Substitutions in a minibinder against the copper chaperone PCu(A)C

The target is the copper chaperone PCu(A)C from the Bacteroidota/Chlorobiota group.

Target sequence: MSDPRVSPLSRLLTALLFLAAGCSGAATTPELHIEEAWARPAPFAPAVTTSPLARTAAYLTIRNTGRAADRLIGAEADVARVVELHESRIDGGVMRMRPVEHITIDPGASVTLAPGGYHLMLLDLTGPLQEGDHFTLTLNFAQRGALSTPVIVETR

Starting binder sequence: DKDNVKQIIVNGTSEDDTVYLTLTIYDKDDKPYEVNAWMKKVIDGKEETEAYLDKDGKVKYVILTQESDKGTVKVLIIIDKDNNATVKELN

Here is the predicted structure of the unmutated complex.
Amino acid sequence: MSDPRVSPLSRLLTALLFLAAGCSGAATTPELHIEEAWARPAPFAPAVTTSPLARTAAYLTIRNTGRAADRLIGAEADVARVVELHESRIDGGVMRMRPVEHITIDPGASVTLAPGGYHLMLLDLTGPLQEGDHFTLTLNFAQRGALSTPVIVETR
Amino acid sequence: DKDNVKQIIVNGTSEDDTVYLTLTIYDKDDKPYEVNAWMKKVIDGKEETEAYLDKDGKVKYVILTQESDKGTVKVLIIIDKDNNATVKELN
């Protein structure tokens, strides 16, 4: 045994892992973190039937610590039939809320989805959302793929 | 204060051929007020909302535009000073 603590094969594996991490991780990938996700209560329920107009809004921050941009292109939640990406803008005394196809998160940047800006609209809710409820939101990114976060339902 | 609207959420229920709408309007302090309305048209599909504010930042008009494979529906909601609403279809 050339090394009583480490075999020659273990040294080779260590070197190989170091090279793989250096080549794959540094050059081309986003690194996304979803933070502080919350949604507005929707306490009125179509208790026995789903209403296609039962809706609420959700908000969160996406932080990209990687070296490549990514785009949020969609989202899903079990509490809603459809989740849409929306933007609010106020210009000249007019507030416009419209769906958007994507939200770009540049390398090293953060995008905050907040009231008055970008947000997620949860459409056709499956039931009421009460203060203190939790659900899971899955965000779909063009490069990263799917990434899930817990969401707290609360009044702010 | 000339406060801006931060969020509008349009909720509704259907009974027969009548849709009952509740608009929850959140001001700059995220405090909601409600406007109730009704119409004889089902609204479905992708939705755009335009809220026209008065000089004090209160919502005076809302235009809802819905796009679906069945076409475009536009609805004008007129809100008076007491938060009473009148609804007109724009086509």

All structures and binding effects described here are computed predictions, and none has been measured.

How would p.Val10Ile change the binder's engagement with the target? Val10, in the binder's first strand, only grazes the target's Leu53 and Arg55.

Result: Predicted engagement is essentially unchanged, and the starting binder remains the current lead. Ile10 just brushes Arg55. An extra methylene group probably matters little on a side chain so marginal to the interface.

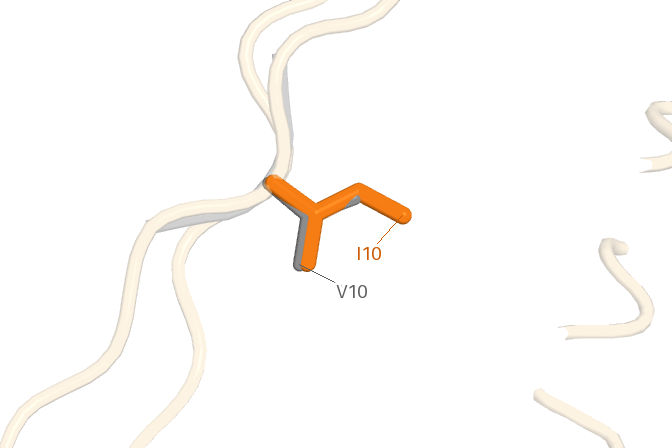
The p.Val10Ile site, old side chain in gray and new in orange, with no target residue (blue in these close-ups) near enough to be drawn. Here and below, any dashes link polar atoms that lie close in one sampled model; the description keeps to bonds found in a majority of the models.

What does p.Lys6Thr do to affinity for the target? Lys6, also in the first strand, rests against the target's Pro115 and forms a backbone hydrogen bond with its Gly116.

Result: It raises predicted affinity, and this design becomes the current lead. Thr6 keeps the same contacts, so they do not explain the gain. Threonine branches at its beta carbon and favors extended backbones, which may steady the strand against the target.

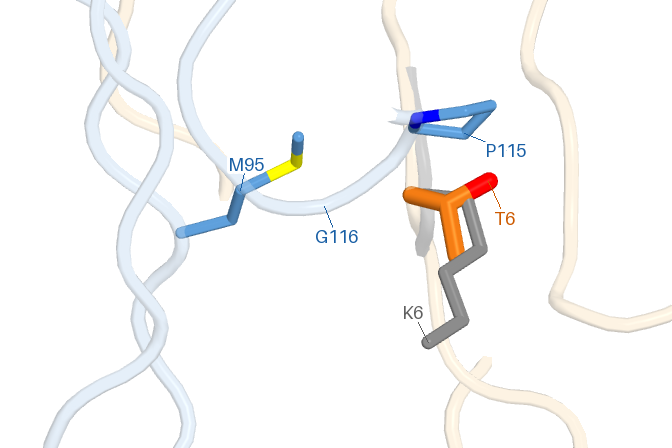
The p.Lys6Thr substitution with target residues Met95, Pro115 and Gly116.

Should a design combining p.Tyr26Trp, p.Glu47Asp, p.Glu50Asp and p.Tyr52Asn be considered a gain-of-binding variant? Tyr26, in the binder's second strand, lies against the target's Arg40. In its fourth strand, Glu47 and Glu50 form salt bridges with the target's Arg55 and Arg96 respectively, and Tyr52 covers the target's Val94.

Result: No, it is predicted to lose binding and is set aside. Trp26 and Asp47 keep their partners, but Asp50 leaves Arg96 for the target's Arg98, which also pairs with the binder's Glu48. Asn52 only skims the target's Gly93 and Val94, and the binder's Lys46 loses a salt bridge to the target's Glu84. Shorter side chains may cover this surface less well, though no single substitution can be blamed.

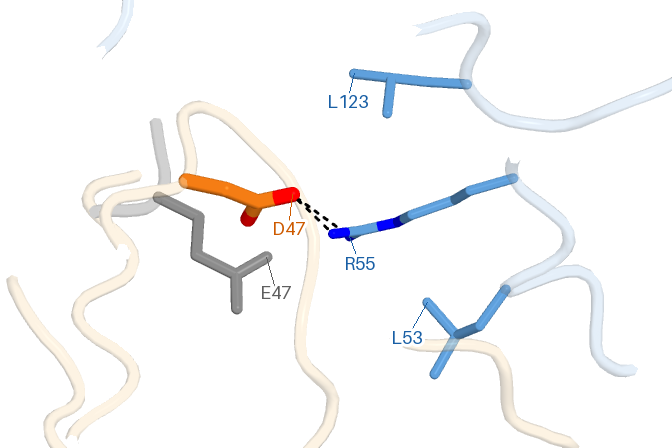
The p.Glu47Asp substitution with target residues Leu53, Arg55 and Leu123.

In the computational model, does p.Tyr26Asp tighten or loosen the complex? It puts a carboxylate in place of the binder ring that lies against the target's Arg40.

Result: It loosens the modelled complex greatly, so Tyr26 stays. Asp26 still touches Arg40 and even forms a salt bridge with it, while the binder's Lys46 loses contact with the target's Pro99. A charge pair apparently cannot replace the broad aromatic surface, perhaps because a carboxylate is costly to strip of water.

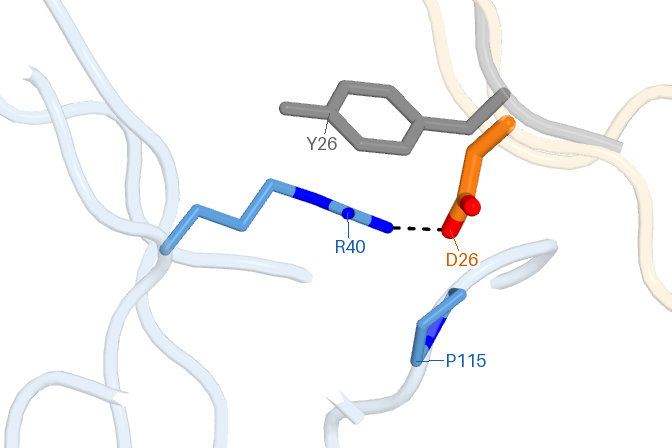
The p.Tyr26Asp substitution with target residues Arg40 and Pro115.

Suppose someone swapped in p.Glu48Trp, where the binder's fourth strand leans on the target's Arg98. Would that be an upgrade for binding?

Result: No, the prediction is more of a wash, and the current lead stands. Trp48 touches Arg98 and also reaches the target's Pro99. The added surface may simply offset the loss of a negative charge near arginine.

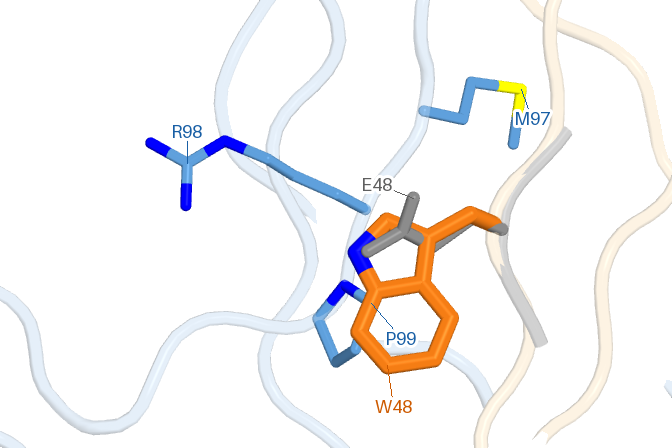
The p.Glu48Trp substitution with target residues Met97, Arg98 and Pro99.

Is a design with p.Leu21Ile, p.Tyr26Lys, p.Glu47Asp and p.Glu48Ala better, worse or tied? Leu21, in the binder's second strand, lightly touches the target's Leu53. The binder's Tyr26, Glu47 and Glu48 meet the target's Arg40, Arg55 and Arg98 respectively.

Result: Much worse in the prediction, and it is dropped. The binder cannot be placed reliably, so its new contacts are unknown. Adding a positive charge and removing a negative one could be unfavorable opposite these arginines, but the individual effects cannot be separated.

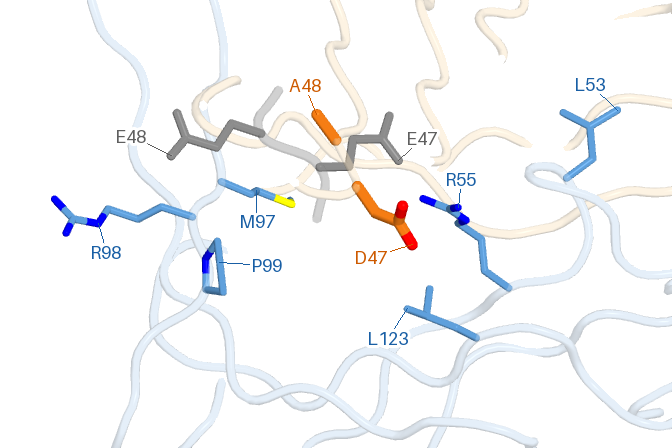
The p.Glu47Asp and p.Glu48Ala substitutions with target residues Leu53, Arg55, Met97, Arg98, Pro99 and Leu123.

How would p.Thr49Ala change engagement? Thr49, in the binder's fourth strand, pairs backbone to backbone with the target's Met97.

Result: It weakens predicted engagement, so Thr49 is kept. Ala49 preserves the hydrogen bond and nestles against Met97, while the binder's Ile8 and Glu48 gain contact with the target's Met97 and Pro99 respectively. These additions do not account for a loss. Alanine favors strands less than threonine does, and the pairing strand may become less stable.

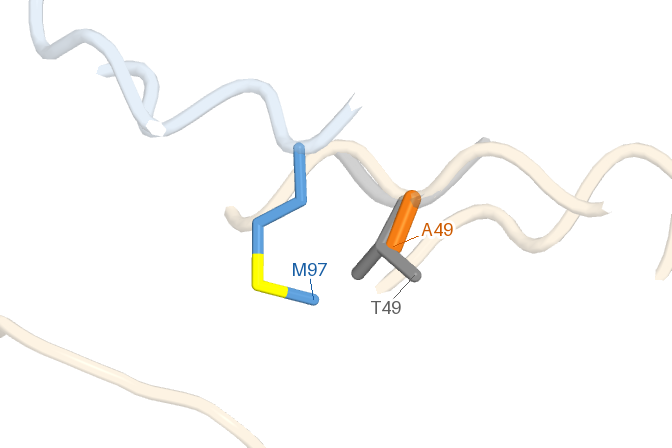
The p.Thr49Ala substitution with target residue Met97.

What do p.Tyr26Leu, p.Glu47Asp, p.Ala51Gly and p.Tyr52Ile together do to affinity? The binder's Tyr26 and Glu47 engage the target's Arg40 and Arg55. Along the fourth strand, Ala51 hydrogen-bonds to the backbone of the target's Met95, and Tyr52 sits against the target's Val94.

Result: They sharply reduce predicted affinity and are not retained. No dependable binding arrangement emerges. Glycine could make the pairing strand too flexible, and both aromatic rings are gone, but neither explanation is tested alone here.

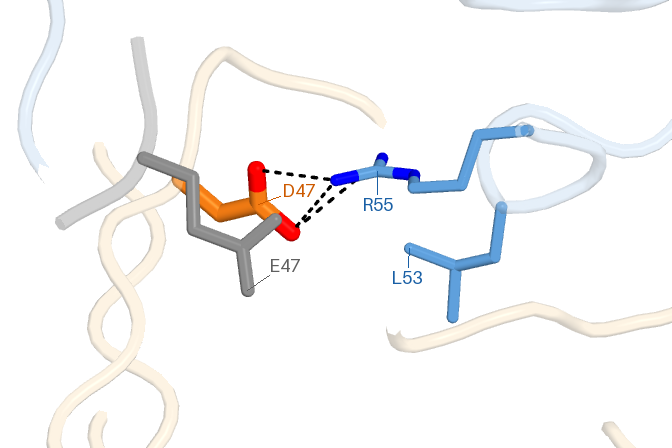
The p.Glu47Asp substitution with target residues Leu53 and Arg55.

Should p.Thr6Ser be considered a gain-of-binding variant? The binder's Thr6 touches the target's Pro115 and shares a backbone hydrogen bond with its Gly116.

Result: No, it loses binding in the model, and Thr6 remains. Ser6 makes the same contacts. Serine keeps the hydroxyl but lacks the branching methyl group, so threonine's advantage over both serine and lysine plausibly comes from its branched, strand-favoring shape.

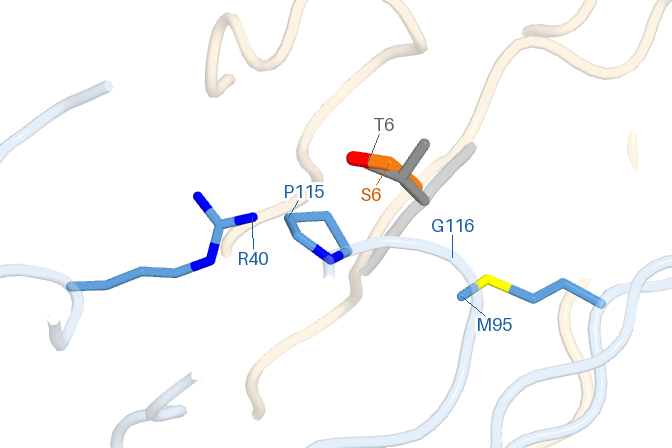
The p.Thr6Ser substitution with target residues Arg40, Met95, Pro115 and Gly116.

Do p.Asn4Asp, p.Val10Ile, p.Asp30Asn and p.Val42Tyr together tighten or loosen the modelled complex? The binder's loop residues Asn4 and Val42 have no consistent target contact, and Val10 grazes the target's Leu53 and Arg55. Asp30, in the third strand, forms a salt bridge with the target's Arg40 and touches its Arg156.

Result: They tighten the modelled complex, and all four pass into the current lead. Asn30 hydrogen-bonds to Arg40 and to the backbone of Arg156, which it still touches. Tyr42 reaches the target's Leu53 and hydrogen-bonds to Arg55. Asp4 makes no lasting contact, and Ile10 brushes Arg55. Elsewhere, the binder's Gln7 gains contact with Arg40, and its Gly12 loses a hydrogen bond to the target's Ser51.

An amide can donate hydrogen bonds where a carboxylate cannot, and tyrosine reaches farther than valine. Positions 30 and 42 are therefore plausible contributors, especially as p.Val10Ile alone was neutral, but neither is isolated.

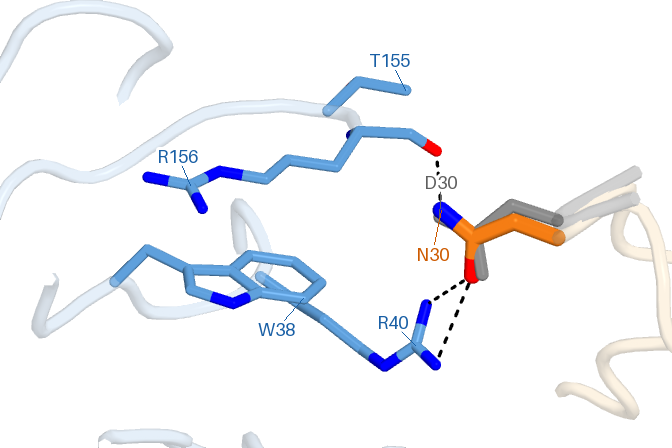
The p.Asp30Asn substitution with target residues Trp38, Arg40, Thr155 and Arg156.

Suppose someone swapped in p.Thr6Lys, p.Gly12Leu, p.Tyr26Leu and p.Tyr52Lys. Would that be an upgrade? In the binder's first strand, Thr6 meets the target's Pro115 and Gly116, and Gly12 pairs with the backbone of the target's Leu53. The binder's Tyr26 and Tyr52 cover the target's Arg40 and Val94.

Result: No, it is a large predicted downgrade, and the current lead is unchanged. The model finds no convincing placement for the binder. The design undoes the favorable change at position 6, removes both rings and adds bulk where glycine approached the target closely. Any of these could contribute.

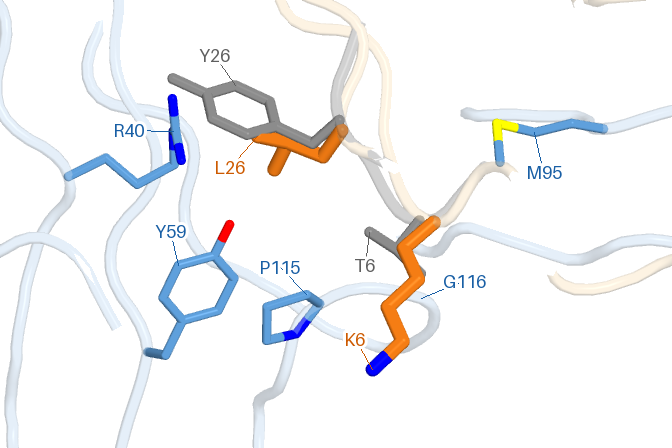
The p.Thr6Lys and p.Tyr26Leu substitutions with target residues Arg40, Tyr59, Met95, Pro115 and Gly116.

Would you tag p.Gln7Trp as better, worse or a tie? Gln7, in the binder's first strand, fits against the target's Arg40, Ala57 and His119 and hydrogen-bonds to its Tyr59 and His119.

Result: Worse, by a wide predicted margin, so Gln7 stays. Trp7 spreads onto the target's Thr56, Met97 and Met121 and keeps a hydrogen bond to His119, but loses the one to Tyr59. The binder's Asn30 stops resting on the target's Arg156, while Gly12 regains its bond to the target's Ser51. The site seems to suit a slender amide that can both donate and accept hydrogen bonds, and the bulky indole may crowd it.

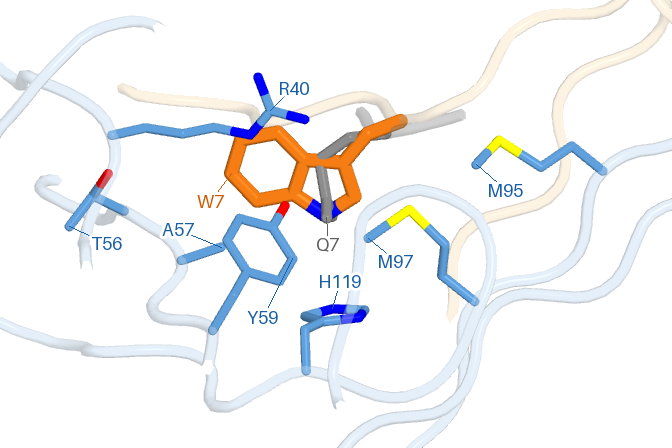
The p.Gln7Trp substitution with target residues Arg40, Thr56, Ala57, Tyr59, Met95, Met97 and His119.

How would p.Glu48Lys change engagement? It reverses the charge of the binder side chain lying along the target's Arg98.

Result: Predicted engagement stays about the same, and Glu48 is retained. Lys48 also lies along Arg98. With glutamate, tryptophan and lysine performing similarly, charge appears unimportant here, probably because the end of the side chain can turn toward water.

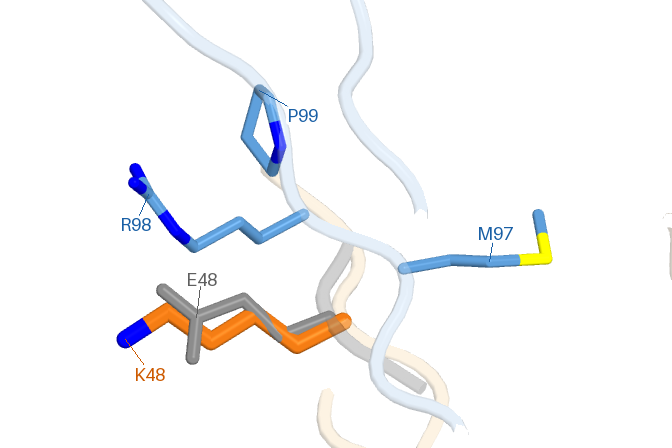
The p.Glu48Lys substitution with target residues Met97, Arg98 and Pro99.

What does p.Asp3Arg do to affinity? Asp3, in a loop at the binder's N-terminus, makes only glancing contact with the target's Ile90.

Result: It leaves predicted affinity roughly alone and is not adopted. Arg3 settles against Ile90, and the binder's Gly12 recovers its hydrogen bond to the target's Ser51. Contact from a chain end that is probably mobile may be worth little.

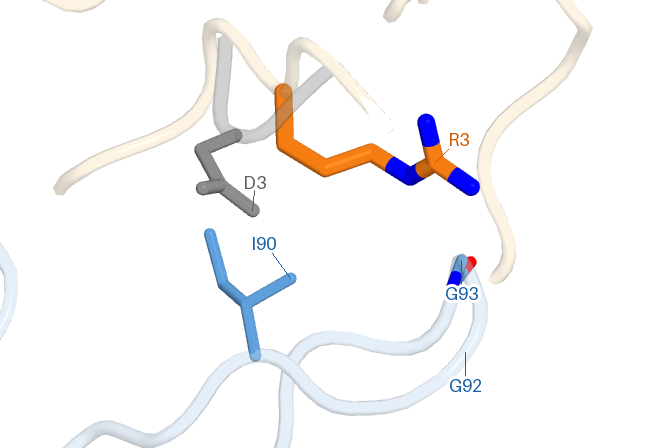
The p.Asp3Arg substitution with target residues Ile90, Gly92 and Gly93.

Should p.Ile8Gln be considered a gain-of-binding variant? Ile8, in the binder's first strand, presses against the target's Met95 and Met97.

Result: No, the predicted loss of binding is large, and Ile8 stays. Gln8 only skims those methionines and the target's Met121, although the binder's Gly12 again bonds to the target's Ser51. A polar amide is likely a poor replacement for a branched hydrocarbon on this greasy patch.

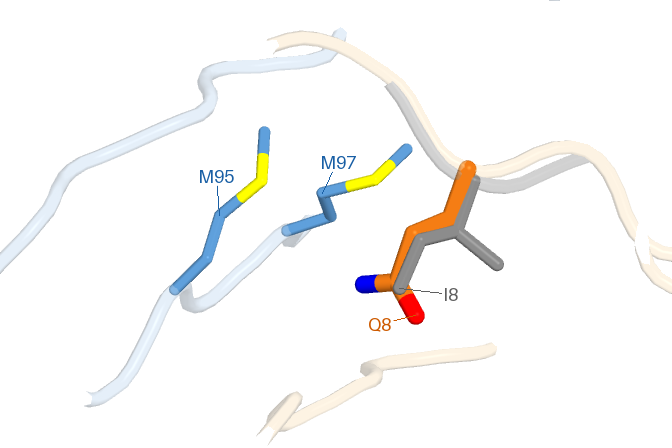
The p.Ile8Gln substitution with target residues Met95 and Met97.

Does p.Tyr61Lys tighten or loosen the modelled complex? Tyr61 lies in the binder's fifth strand and has no persistent contact with the target.

Result: It tightens the modelled complex, and this design becomes the current lead. Lys61 makes no persistent contact either, so the interface offers no explanation. An indirect effect on the binder's own fold is possible.

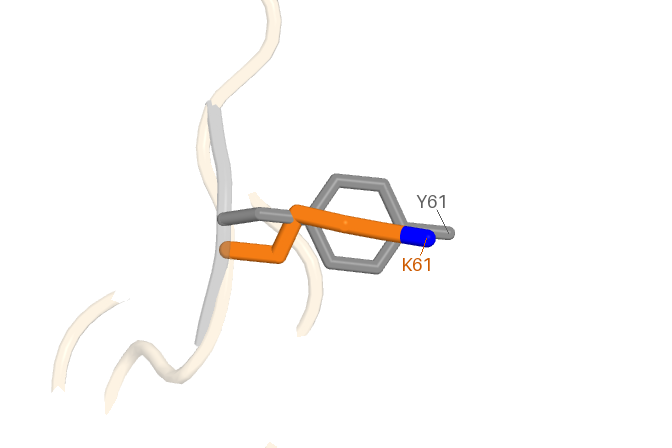
The p.Tyr61Lys site, with no target residue near enough to be drawn.

That design is the best overall. It carries p.Asn4Asp, p.Lys6Thr, p.Val10Ile, p.Asp30Asn, p.Val42Tyr and p.Tyr61Lys, has a confidently modelled interface, and is predicted to bind far better than the starting binder.

Final binder sequence: DKDDVTQIIINGTSEDDTVYLTLTIYDKDNKPYEVNAWMKKYIDGKEETEAYLDKDGKVKKVILTQESDKGTVKVLIIIDKDNNATVKELN

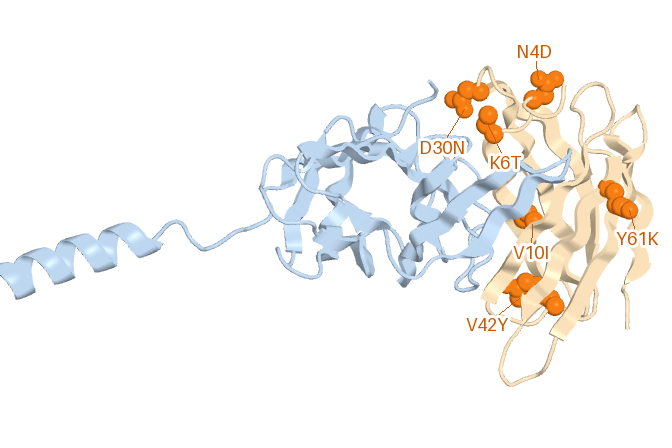
The whole final complex, with the target pale blue, the binder pale orange and the side chains that differ from the start as orange spheres.

Against this target, the predictions favor a binder anchored by backbone hydrogen bonds from two strands. Binder positions 6 and 12 pair with the target's Gly116 and Leu53, and positions 49, 51 and 53 pair with its Met97, Met95 and Gly93. Threonine is preferred at 6 and 49. The side chains with the clearest support are a hydrophobic isoleucine at 8 against the target's methionines, glutamine at 7 for its Tyr59 and His119, and an aromatic tyrosine at 26 against its Arg40.

The best model also has Asn30 by the target's Arg40 and Arg156, Tyr42 on its Leu53, Tyr52 on its Val94, and Glu47 and Glu50 paired with its Arg55 and Arg96, though these were only varied in groups. Lysine at 61 is favored for unclear reasons, while positions 3, 10 and 48 tolerate the substitutions tried. The predictions argue against bulk at 7, a polar residue at 8, aspartate in place of the ring at 26, and trimming either threonine, even when such a change adds contacts or a salt bridge.